# Fitting a nanobody to a nuclear transport factor 2 family protein

How does a binder grip a surface where aromatic rings lie among acidic, basic and polar side chains? The rings favor burial, while their neighbors give up water reluctantly unless offered another partner. That is the problem a nanobody faces at this site on a nuclear transport factor 2 family protein.

Target sequence: MTIQTTRLSDPAVRAFVAAVNAHDREAFRALLAPGATMADDGDDRNLDQWIDQEIFSSNGHMEVDNESNGGRALIARYRNDTWGEMRTRWDFTVDEDGRIARFETGQA

Starting nanobody: QLQLVESGGGLVQAGGSMRLSCAASGSISNYIIGWHRQAPGKQRELVAAIFSDGTKYDDSVKGRFTISRDNTKNTVYLQMNSLKVEDTAVYYCARYGLLSPSLKYWGQGTQVTVSS

Here is the predicted structure of the unmutated complex.
Amino acid sequence: MTIQTTRLSDPAVRAFVAAVNAHDREAFRALLAPGATMADDGDDRNLDQWIDQEIFSSNGHMEVDNESNGGRALIARYRNDTWGEMRTRWDFTVDEDGRIARFETGQA
Amino acid sequence: QLQLVESGGGLVQAGGSMRLSCAASGSISNYIIGWHRQAPGKQRELVAAIFSDGTKYDDSVKGRFTISRDNTKNTVYLQMNSLKVEDTAVYYCARYGLLSPSLKYWGQGTQVTVSS
Repeated sequence: MTIQTTRLSDPAVRAFVAAVNAHDREAFRALLAPGATMADDGDDRNLDQWIDQEIFSSNGHMEVDNESNGGRALIARYRNDTWGEMRTRWDFTVDEDGRIARFETGQA
Repeated sequence: QLQLVESGGGLVQAGGSMRLSCAASGSISNYIIGWHRQAPGKQRELVAAIFSDGTKYDDSVKGRFTISRDNTKNTVYLQMNSLKVEDTAVYYCARYGLLSPSLKYWGQGTQVTVSS
């Protein structure tokens, strides 16, 4: 059962999902703490290259099925132009200013 | 730590067949696994990938290569038929993140040499 984006518990994570699904590069960048980092499948990646490749250039889309850890952990069906839909996990670290300092993702 | 080990490569005459195996040390049932190859002087390229309910093939191998998975053995296979000299390469298997393979989860490679 999909959790609508507006009902996600953490405001930073809610904004993250909204920016991904809207393909809004500027909104997405505004969510990030200075020096934010990320990992995909356990490998730290260049964040700017990764979001361009995996989200914006590939028409990435997330439908959240489950949230935990106060809304800072998600299970989502992630869809893109290359593979179609896959089950994914997302874990977020949010700083004291409410910005995303790190996110980790991979197939679940 | 997940380990991927390729096997099954060797020397084969053009027109022949060969099956490569990618044995994983843990479950791969929920992951995209891809076979890549790198010929001398060329960049590594995706040959075939298997995901939860589908497969993808490079155009140069369609109809000749078949990727399959045995989840009970945590193994992915690449059946290669009607081999051509241009299929000569080191073949690697890799586990994907979302769109790109992880550098952590590559095999060491297995050489396939197709002689005329």

All structures and outcomes here are computed, and none is confirmed by experiment. Numbering runs sequentially along each chain, with no antibody scheme. Mutations are always in the binder, whose binding loops are CDR1 to CDR3, and the residues they touch are the target's. Each mutant is compared with the baseline, the best design so far.

## Tyr31Lys, Leu99Phe and Pro101Leu

Tyr31 in CDR1 rests on target Gln107. In CDR3, Leu99 touches Gln53, Glu54, Asn80, Thr82 and Trp83, while Pro101 grazes Arg45. What happens when they become lysine, phenylalanine and leucine?

Prediction: The mutant ranks higher and becomes the baseline. The pose shifts, placing Phe99 among target Trp50, Tyr78, Met86 and Trp90, and Leu101 against Thr82 and Trp83. Lys31 makes little contact. Filling an aromatic pocket may explain the gain, though the three mutations are not separated here.

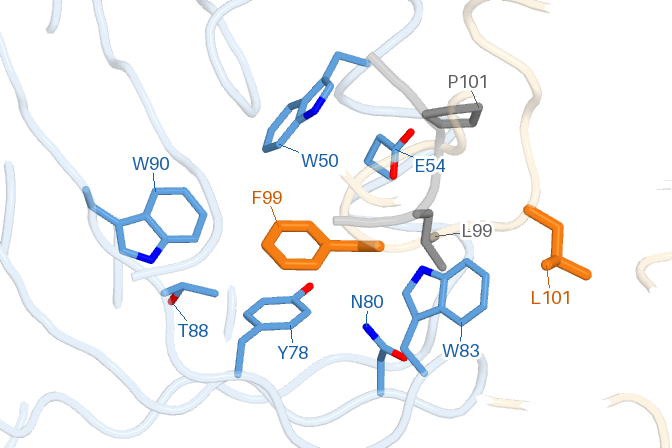
Leu99Phe and Pro101Leu, with old side chains gray, new ones orange, and target residues including Trp50, Tyr78, Trp83 and Trp90 blue. The close-ups each come from a single predicted structure, whose polar contacts are dashed; the text counts only contacts that most of the models share.

## Ile32Tyr, Leu98Phe and Phe99Val

Ile32 in CDR1 contacts target Trp83 and Gln107, Leu98 in CDR3 lies against Asp40, Thr105 and Gly106, and Phe99 occupies the pocket. Can the first two grow while the third shrinks?

Prediction: Predicted affinity falls sharply. No reliable pose emerges, so crowding by the new rings and an underfilled pocket are only possibilities.

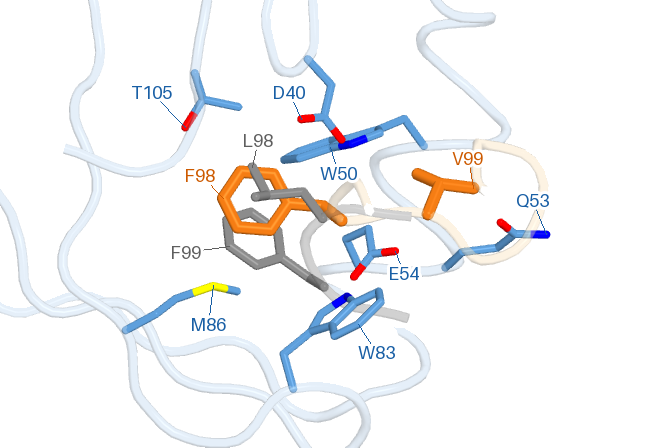
Leu98Phe and Phe99Val near target Asp40, Trp50 and Trp83.

## Asn30His, Arg95Ser and Leu98Asn

Asn30 in CDR1 makes a backbone hydrogen bond to target Gln107. Arg95 in CDR3 forms salt bridges with Asp40 and Asp43 but sits near positive Arg45, and Leu98 contacts Gly106. How do histidine, serine and asparagine fare?

Prediction: This mutant comes out far behind. The model cannot place it with confidence. Lost packing at position 98 may contribute, but its share is unknown.

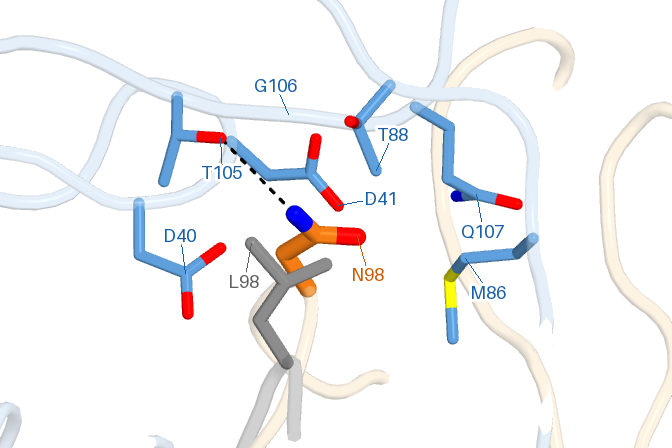
Leu98Asn beside target Asp40, Thr105 and Gly106.

## Gly97Asp, Leu98Asp and Phe99Asp

These CDR3 residues make backbone hydrogen bonds to target Glu54, Thr82 and Trp83, and Phe99 fills the pocket. What does a run of three aspartates do?

Prediction: By the model, the mutant is far less likely to bind. Its placement is uncertain, but burying carboxylates near target Asp40 and Glu54 is probably costly.

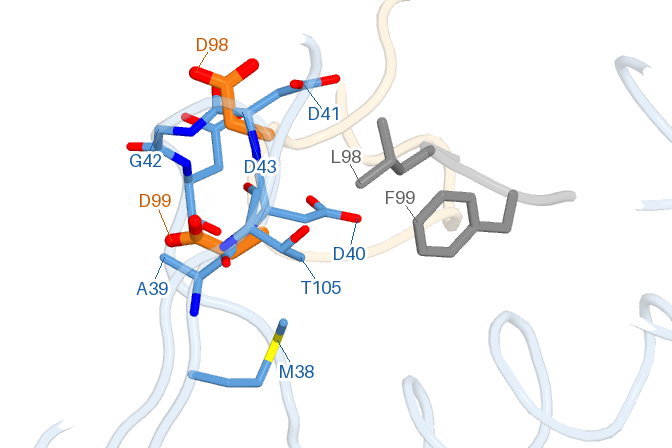
Phe99Asp and Leu98Asp, laid onto the earlier design's pose, with target Asp40, Asp41 and Asp43.

## Ile32Thr, Arg95Lys and Phe99Tyr

Ile32 leans on target Trp83, Arg95 pairs with Asp40 and Asp43, and Phe99 meets Tyr78 and Trp90. Can related side chains stand in for them?

Prediction: The mutant ranks far lower, with no dependable structure to explain why. Two hydroxyls enter largely nonpolar surroundings, where they might lack partners.

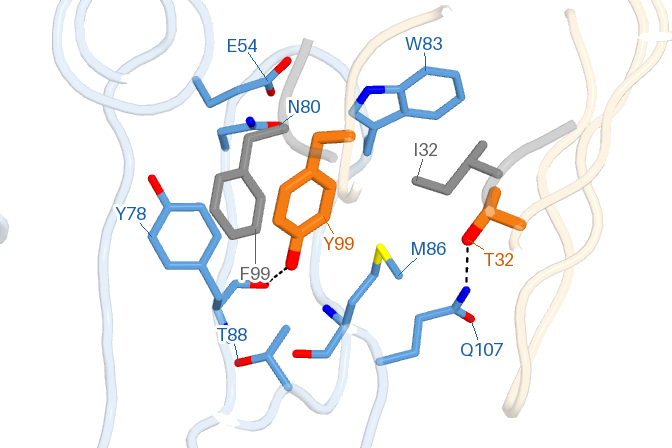
Phe99Tyr and Ile32Thr with target Tyr78, Trp83 and Gln107.

## Phe99Leu, Leu101Pro and Lys104Gln

Phe99 sits in the pocket, Leu101 covers target Thr82 and Trp83, and Lys104 in CDR3 lies against like-charged Arg45. What follows from restoring two starting residues and neutralizing the lysine?

Prediction: Predicted affinity falls. Leu99 keeps the aromatic neighbors but loses target Ile55, Met86 and Thr88. Pro101 retains both contacts, and Gln104 finds no lasting partner. A less filled pocket plausibly outweighs any relief of repulsion.

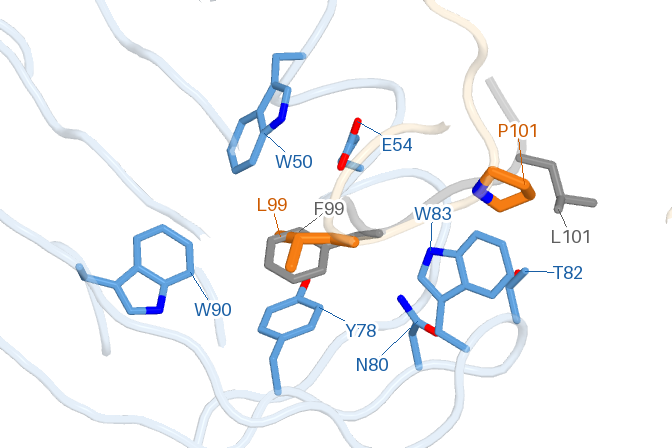
Phe99Leu and Leu101Pro among target Trp50, Tyr78, Trp83 and Trp90.

## Ile32Val, Ser52Thr and Tyr105Phe

Ile32 touches target Trp83, Ser52 in CDR2 hydrogen bonds to Gln107, and Tyr105 in CDR3 brushes Asp43. Does one methyl or hydroxyl group at each position matter?

Prediction: Together the mutations leave the design far behind. The model settles on no trustworthy pose, and the contacts do not explain so large a drop.

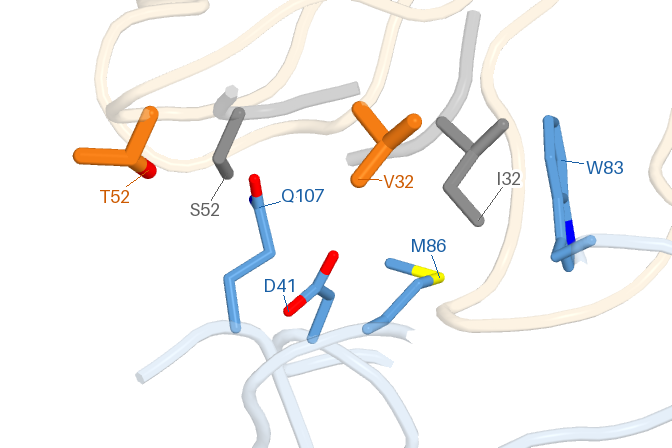
Ile32Val and Ser52Thr near target Trp83, Met86 and Gln107.

## Asn30Arg, Lys31His and Tyr96Val

Asn30 has a backbone hydrogen bond to target Gln107, Lys31 skims Asp41 and Asp43, and Tyr96 in CDR3 rests on Trp83. How do arginine, histidine and valine compare?

Prediction: The mutant ranks much lower and cannot be positioned reliably. Removing a ring from beside target Trp83 is one possible cause.

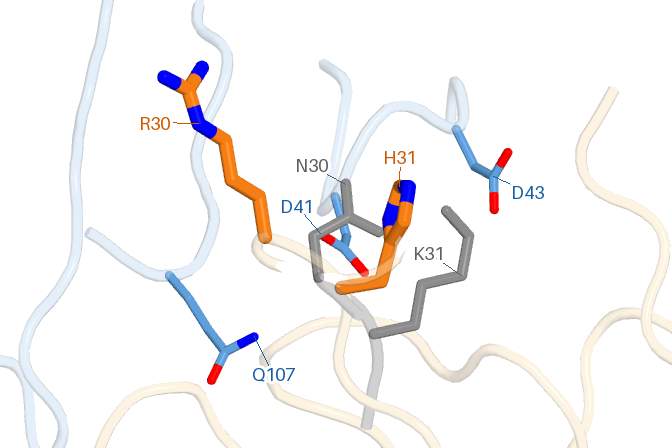
Asn30Arg and Lys31His with target Asp41, Asp43 and Gln107.

## Gly97Asp, Leu101Asn and Ser102Phe

In CDR3, Gly97 makes a backbone hydrogen bond to target Trp83, Leu101 lies against the same residue, and Ser102 lightly touches Gln53 and Glu54. What if the first two turn polar and the third aromatic?

Prediction: Binding becomes much less likely, by the model. No clear pose results. Aspartate may strain a turn that needs glycine, and asparagine may cover Trp83 poorly.

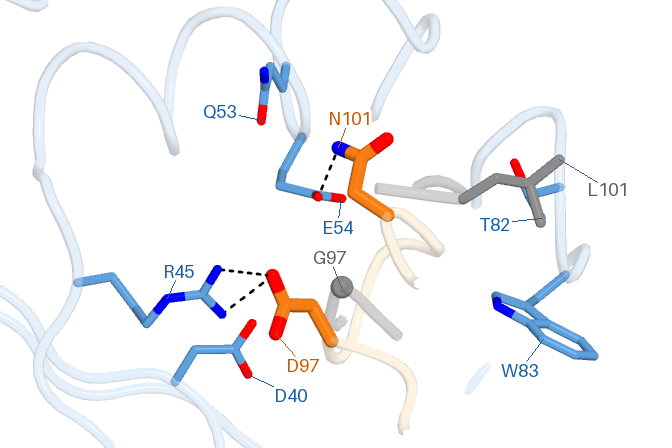
Gly97Asp and Leu101Asn near target Glu54, Thr82 and Trp83.

## Gly97Pro, Leu101Pro and Ser102Arg

Gly97 and Leu101 both meet target Trp83, and Ser102 lies at the edge by Gln53. What do two prolines and an arginine bring?

Prediction: The mutant comes out behind. Pro97 contacts target Glu54 and lacks the bond to Trp83, Pro101 keeps its neighbors, and Arg102 bonds to the Gln53 backbone. Binder residues 98 to 100 each lose a hydrogen bond, although Phe99 gains another, suggesting a loop that fits less well.

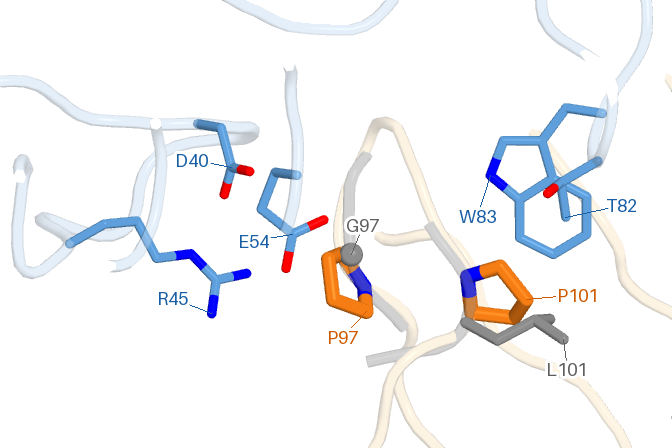
Leu101Pro and Gly97Pro beside target Glu54, Thr82 and Trp83.

## Lys31Tyr, Gly97Ser and Leu98Ile

Lys31 only grazes the target, while Gly97 and Leu98 both make backbone hydrogen bonds to its Trp83. What comes of restoring tyrosine, adding a small side chain and moving a branch?

Prediction: Predicted affinity drops steeply, and the pose is unresolved. Extra bulk near the CDR3 backbone could disturb those bonds.

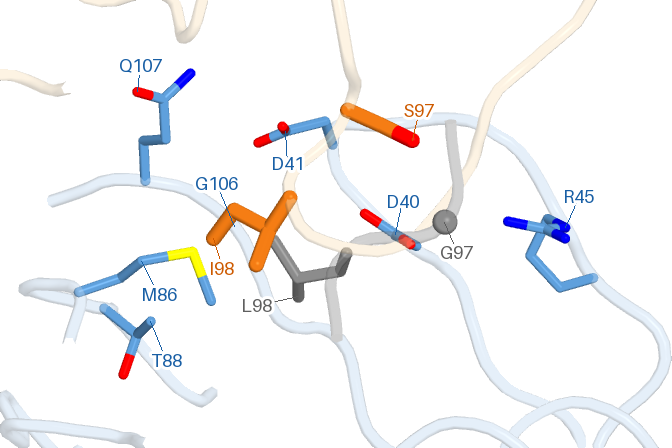
Leu98Ile and Gly97Ser with target Asp40, Met86 and Gly106.

## Phe51Asn

Phe51 in CDR2 presses against target Trp83 and Met86. Can a small amide take the ring's place?

Prediction: This single mutation ranks far lower. No convincing complex is modelled, but the loss belongs to position 51, probably because asparagine cannot replace a broad nonpolar surface against tryptophan and methionine.

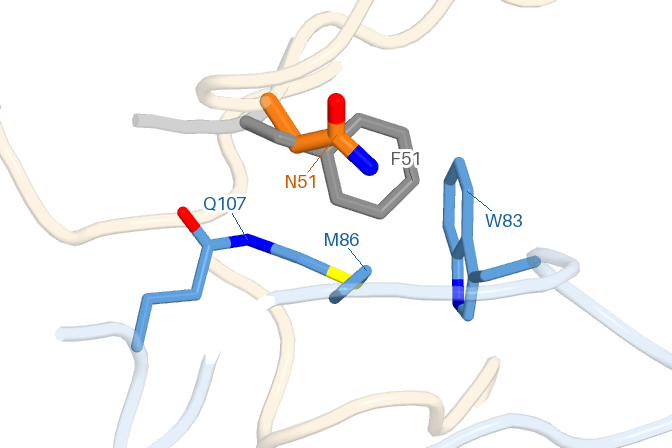
Phe51Asn beside target Trp83, Met86 and Gln107.

## Lys104Gln

Lys104 touches target Arg45, bringing two positive charges close. What does glutamine do on its own?

Prediction: Predicted affinity rises greatly, and this mutant becomes the baseline. Gln104 hydrogen bonds to Arg45, while target Asp43 gains a salt bridge from binder Lys31 and a hydrogen bond from Tyr105. Relief of repulsion is the likely reason. Phe99Leu and Leu101Pro apparently mask this benefit in the earlier combination.

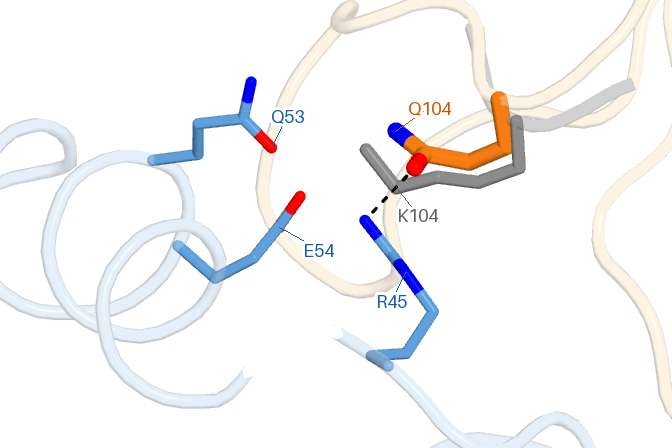
Lys104Gln with target Arg45, Gln53 and Glu54.

## Lys31Tyr, Ser52Asn and Gly97Ser

Lys31 now pairs with target Asp43 and bonds to the Asp41 backbone. Ser52 bonds to Gln107, and Gly97 to Trp83. How do tyrosine, asparagine and serine perform?

Prediction: The mutant lands far behind, without a credible pose. It shares Lys31Tyr and Gly97Ser with an earlier steep loss, which casts suspicion on those two without separating them.

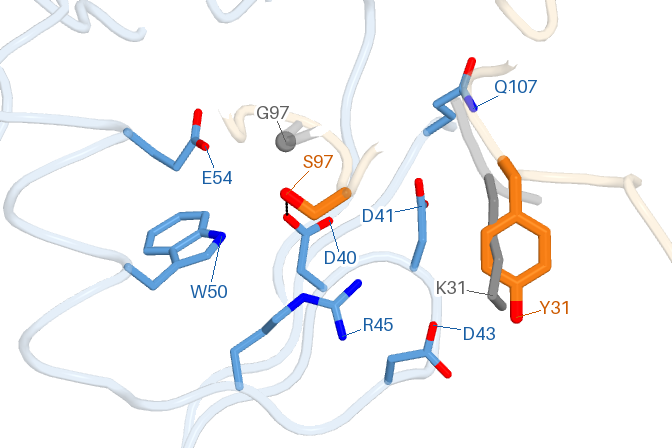
Gly97Ser and Lys31Tyr near target Asp41, Asp43 and Glu54.

## Ile32Thr, Ala49Leu and Tyr105Trp

Ile32 and CDR2's Ala49 both contact target Trp83, and Tyr105 hydrogen bonds to Asp43. What if the first becomes polar and the others grow?

Prediction: The model finds this mutant far less likely to bind and leaves its position in doubt. Disturbed packing around Trp83 or loss of the tyrosine hydroxyl could be responsible.

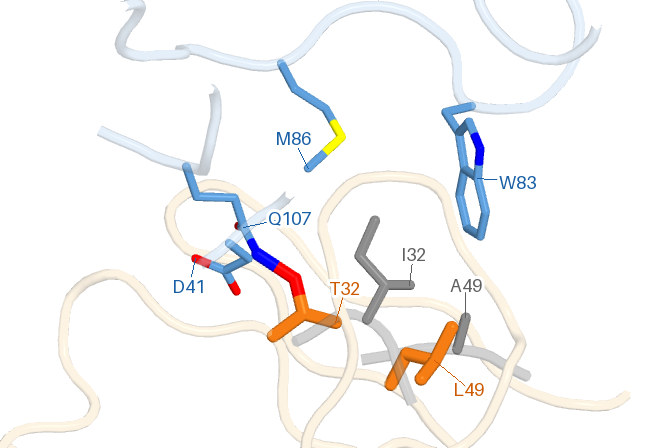
Ile32Thr and Ala49Leu with target Trp83, Met86 and Gln107.

## Ser52Asn, Arg95Asn and Gln104Leu

Ser52 bonds to target Gln107, Arg95 bridges Asp40 and Asp43 close to Arg45, and Gln104 bonds to Arg45. What is the effect of two asparagines and a leucine?

Prediction: The mutant comes out ahead and is carried forward as the baseline. Asn52 reaches the target Ala108 backbone, Asn95 has no persistent contact, and Leu104 just brushes Arg45. Binder Lys31 gains a salt bridge to Asp41, and binder Asp53 bonds to the Arg87 backbone. These contacts and less positive charge near Arg45 may offset the lost bridges, but no one mutation can take the credit.

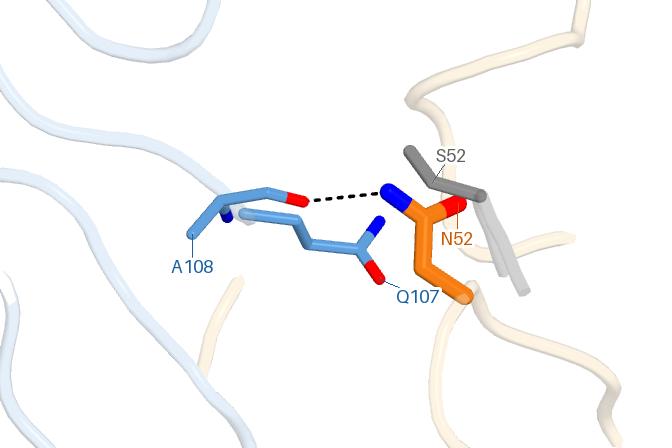
Ser52Asn beside target Gln107 and Ala108.

## Phe99Leu

Phe99 now contacts target Glu54, Tyr78, Asn80, Met86, Thr88 and Trp90. How does leucine fare when nothing else changes?

Prediction: The mutant ranks far lower, so phenylalanine stays. Leu99 touches target Trp50, Glu54 and Tyr78 but misses Met86, Thr88 and Trp90. This isolates the value of the ring, which probably fills the pocket more completely.

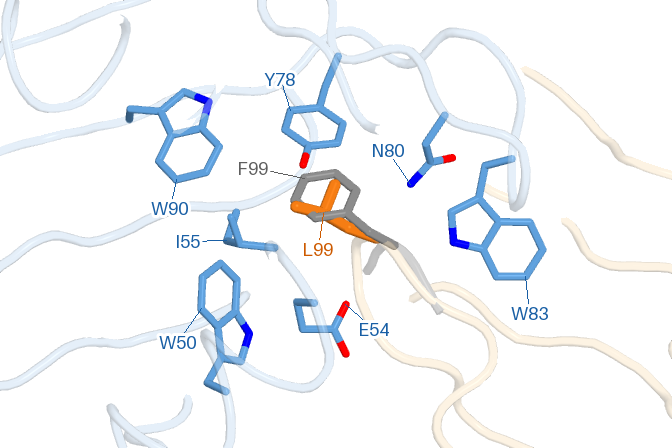
Phe99Leu among target Trp50, Glu54, Tyr78 and Trp90.

## What the target wants from a binder

The best design carries Tyr31Lys, Ser52Asn, Arg95Asn, Leu99Phe, Pro101Leu and Lys104Leu. It ranks far above the start, with a confidently predicted interface.

Final sequence: QLQLVESGGGLVQAGGSMRLSCAASGSISNKIIGWHRQAPGKQRELVAAIFNDGTKYDDSVKGRFTISRDNTKNTVYLQMNSLKVEDTAVYYCANYGLFSLSLLYWGQGTQVTVSS

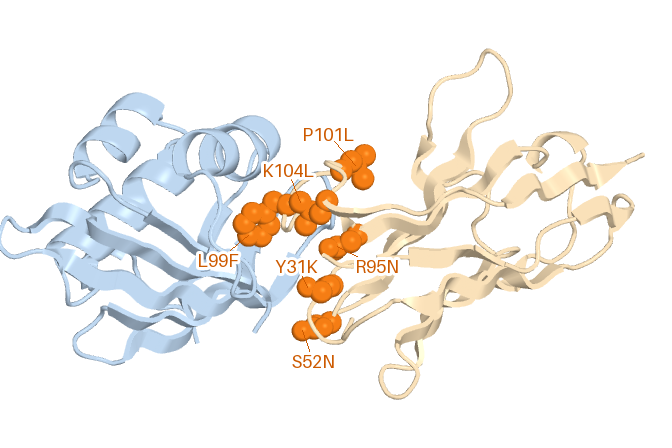
The whole final complex, with the target pale blue, the binder pale orange and side chains that differ from the start as orange spheres.

Single mutations give the firmest lessons. The predictions favor phenylalanine at binder position 99, in the pocket lined by target Tyr78, Met86, Thr88 and Trp90, and phenylalanine at 51, against Trp83 and Met86. Beside target Arg45, they favor an uncharged residue at 104.

Combined mutations give more tentative support to keeping binder Ile32, Ala49, Tyr96 and Leu101 around target Trp83, and Gly97 and Leu98 where the CDR3 backbone bonds to the target. At the rim, the favored design pairs binder Lys31 with target Asp41, Asn52 with Gln107 and Ala108, and Asp53 with Arg87. The predictions argue against shrinking either key phenylalanine, making the nonpolar contacts polar or acidic, replacing Gly97, and placing lysine against target Arg45.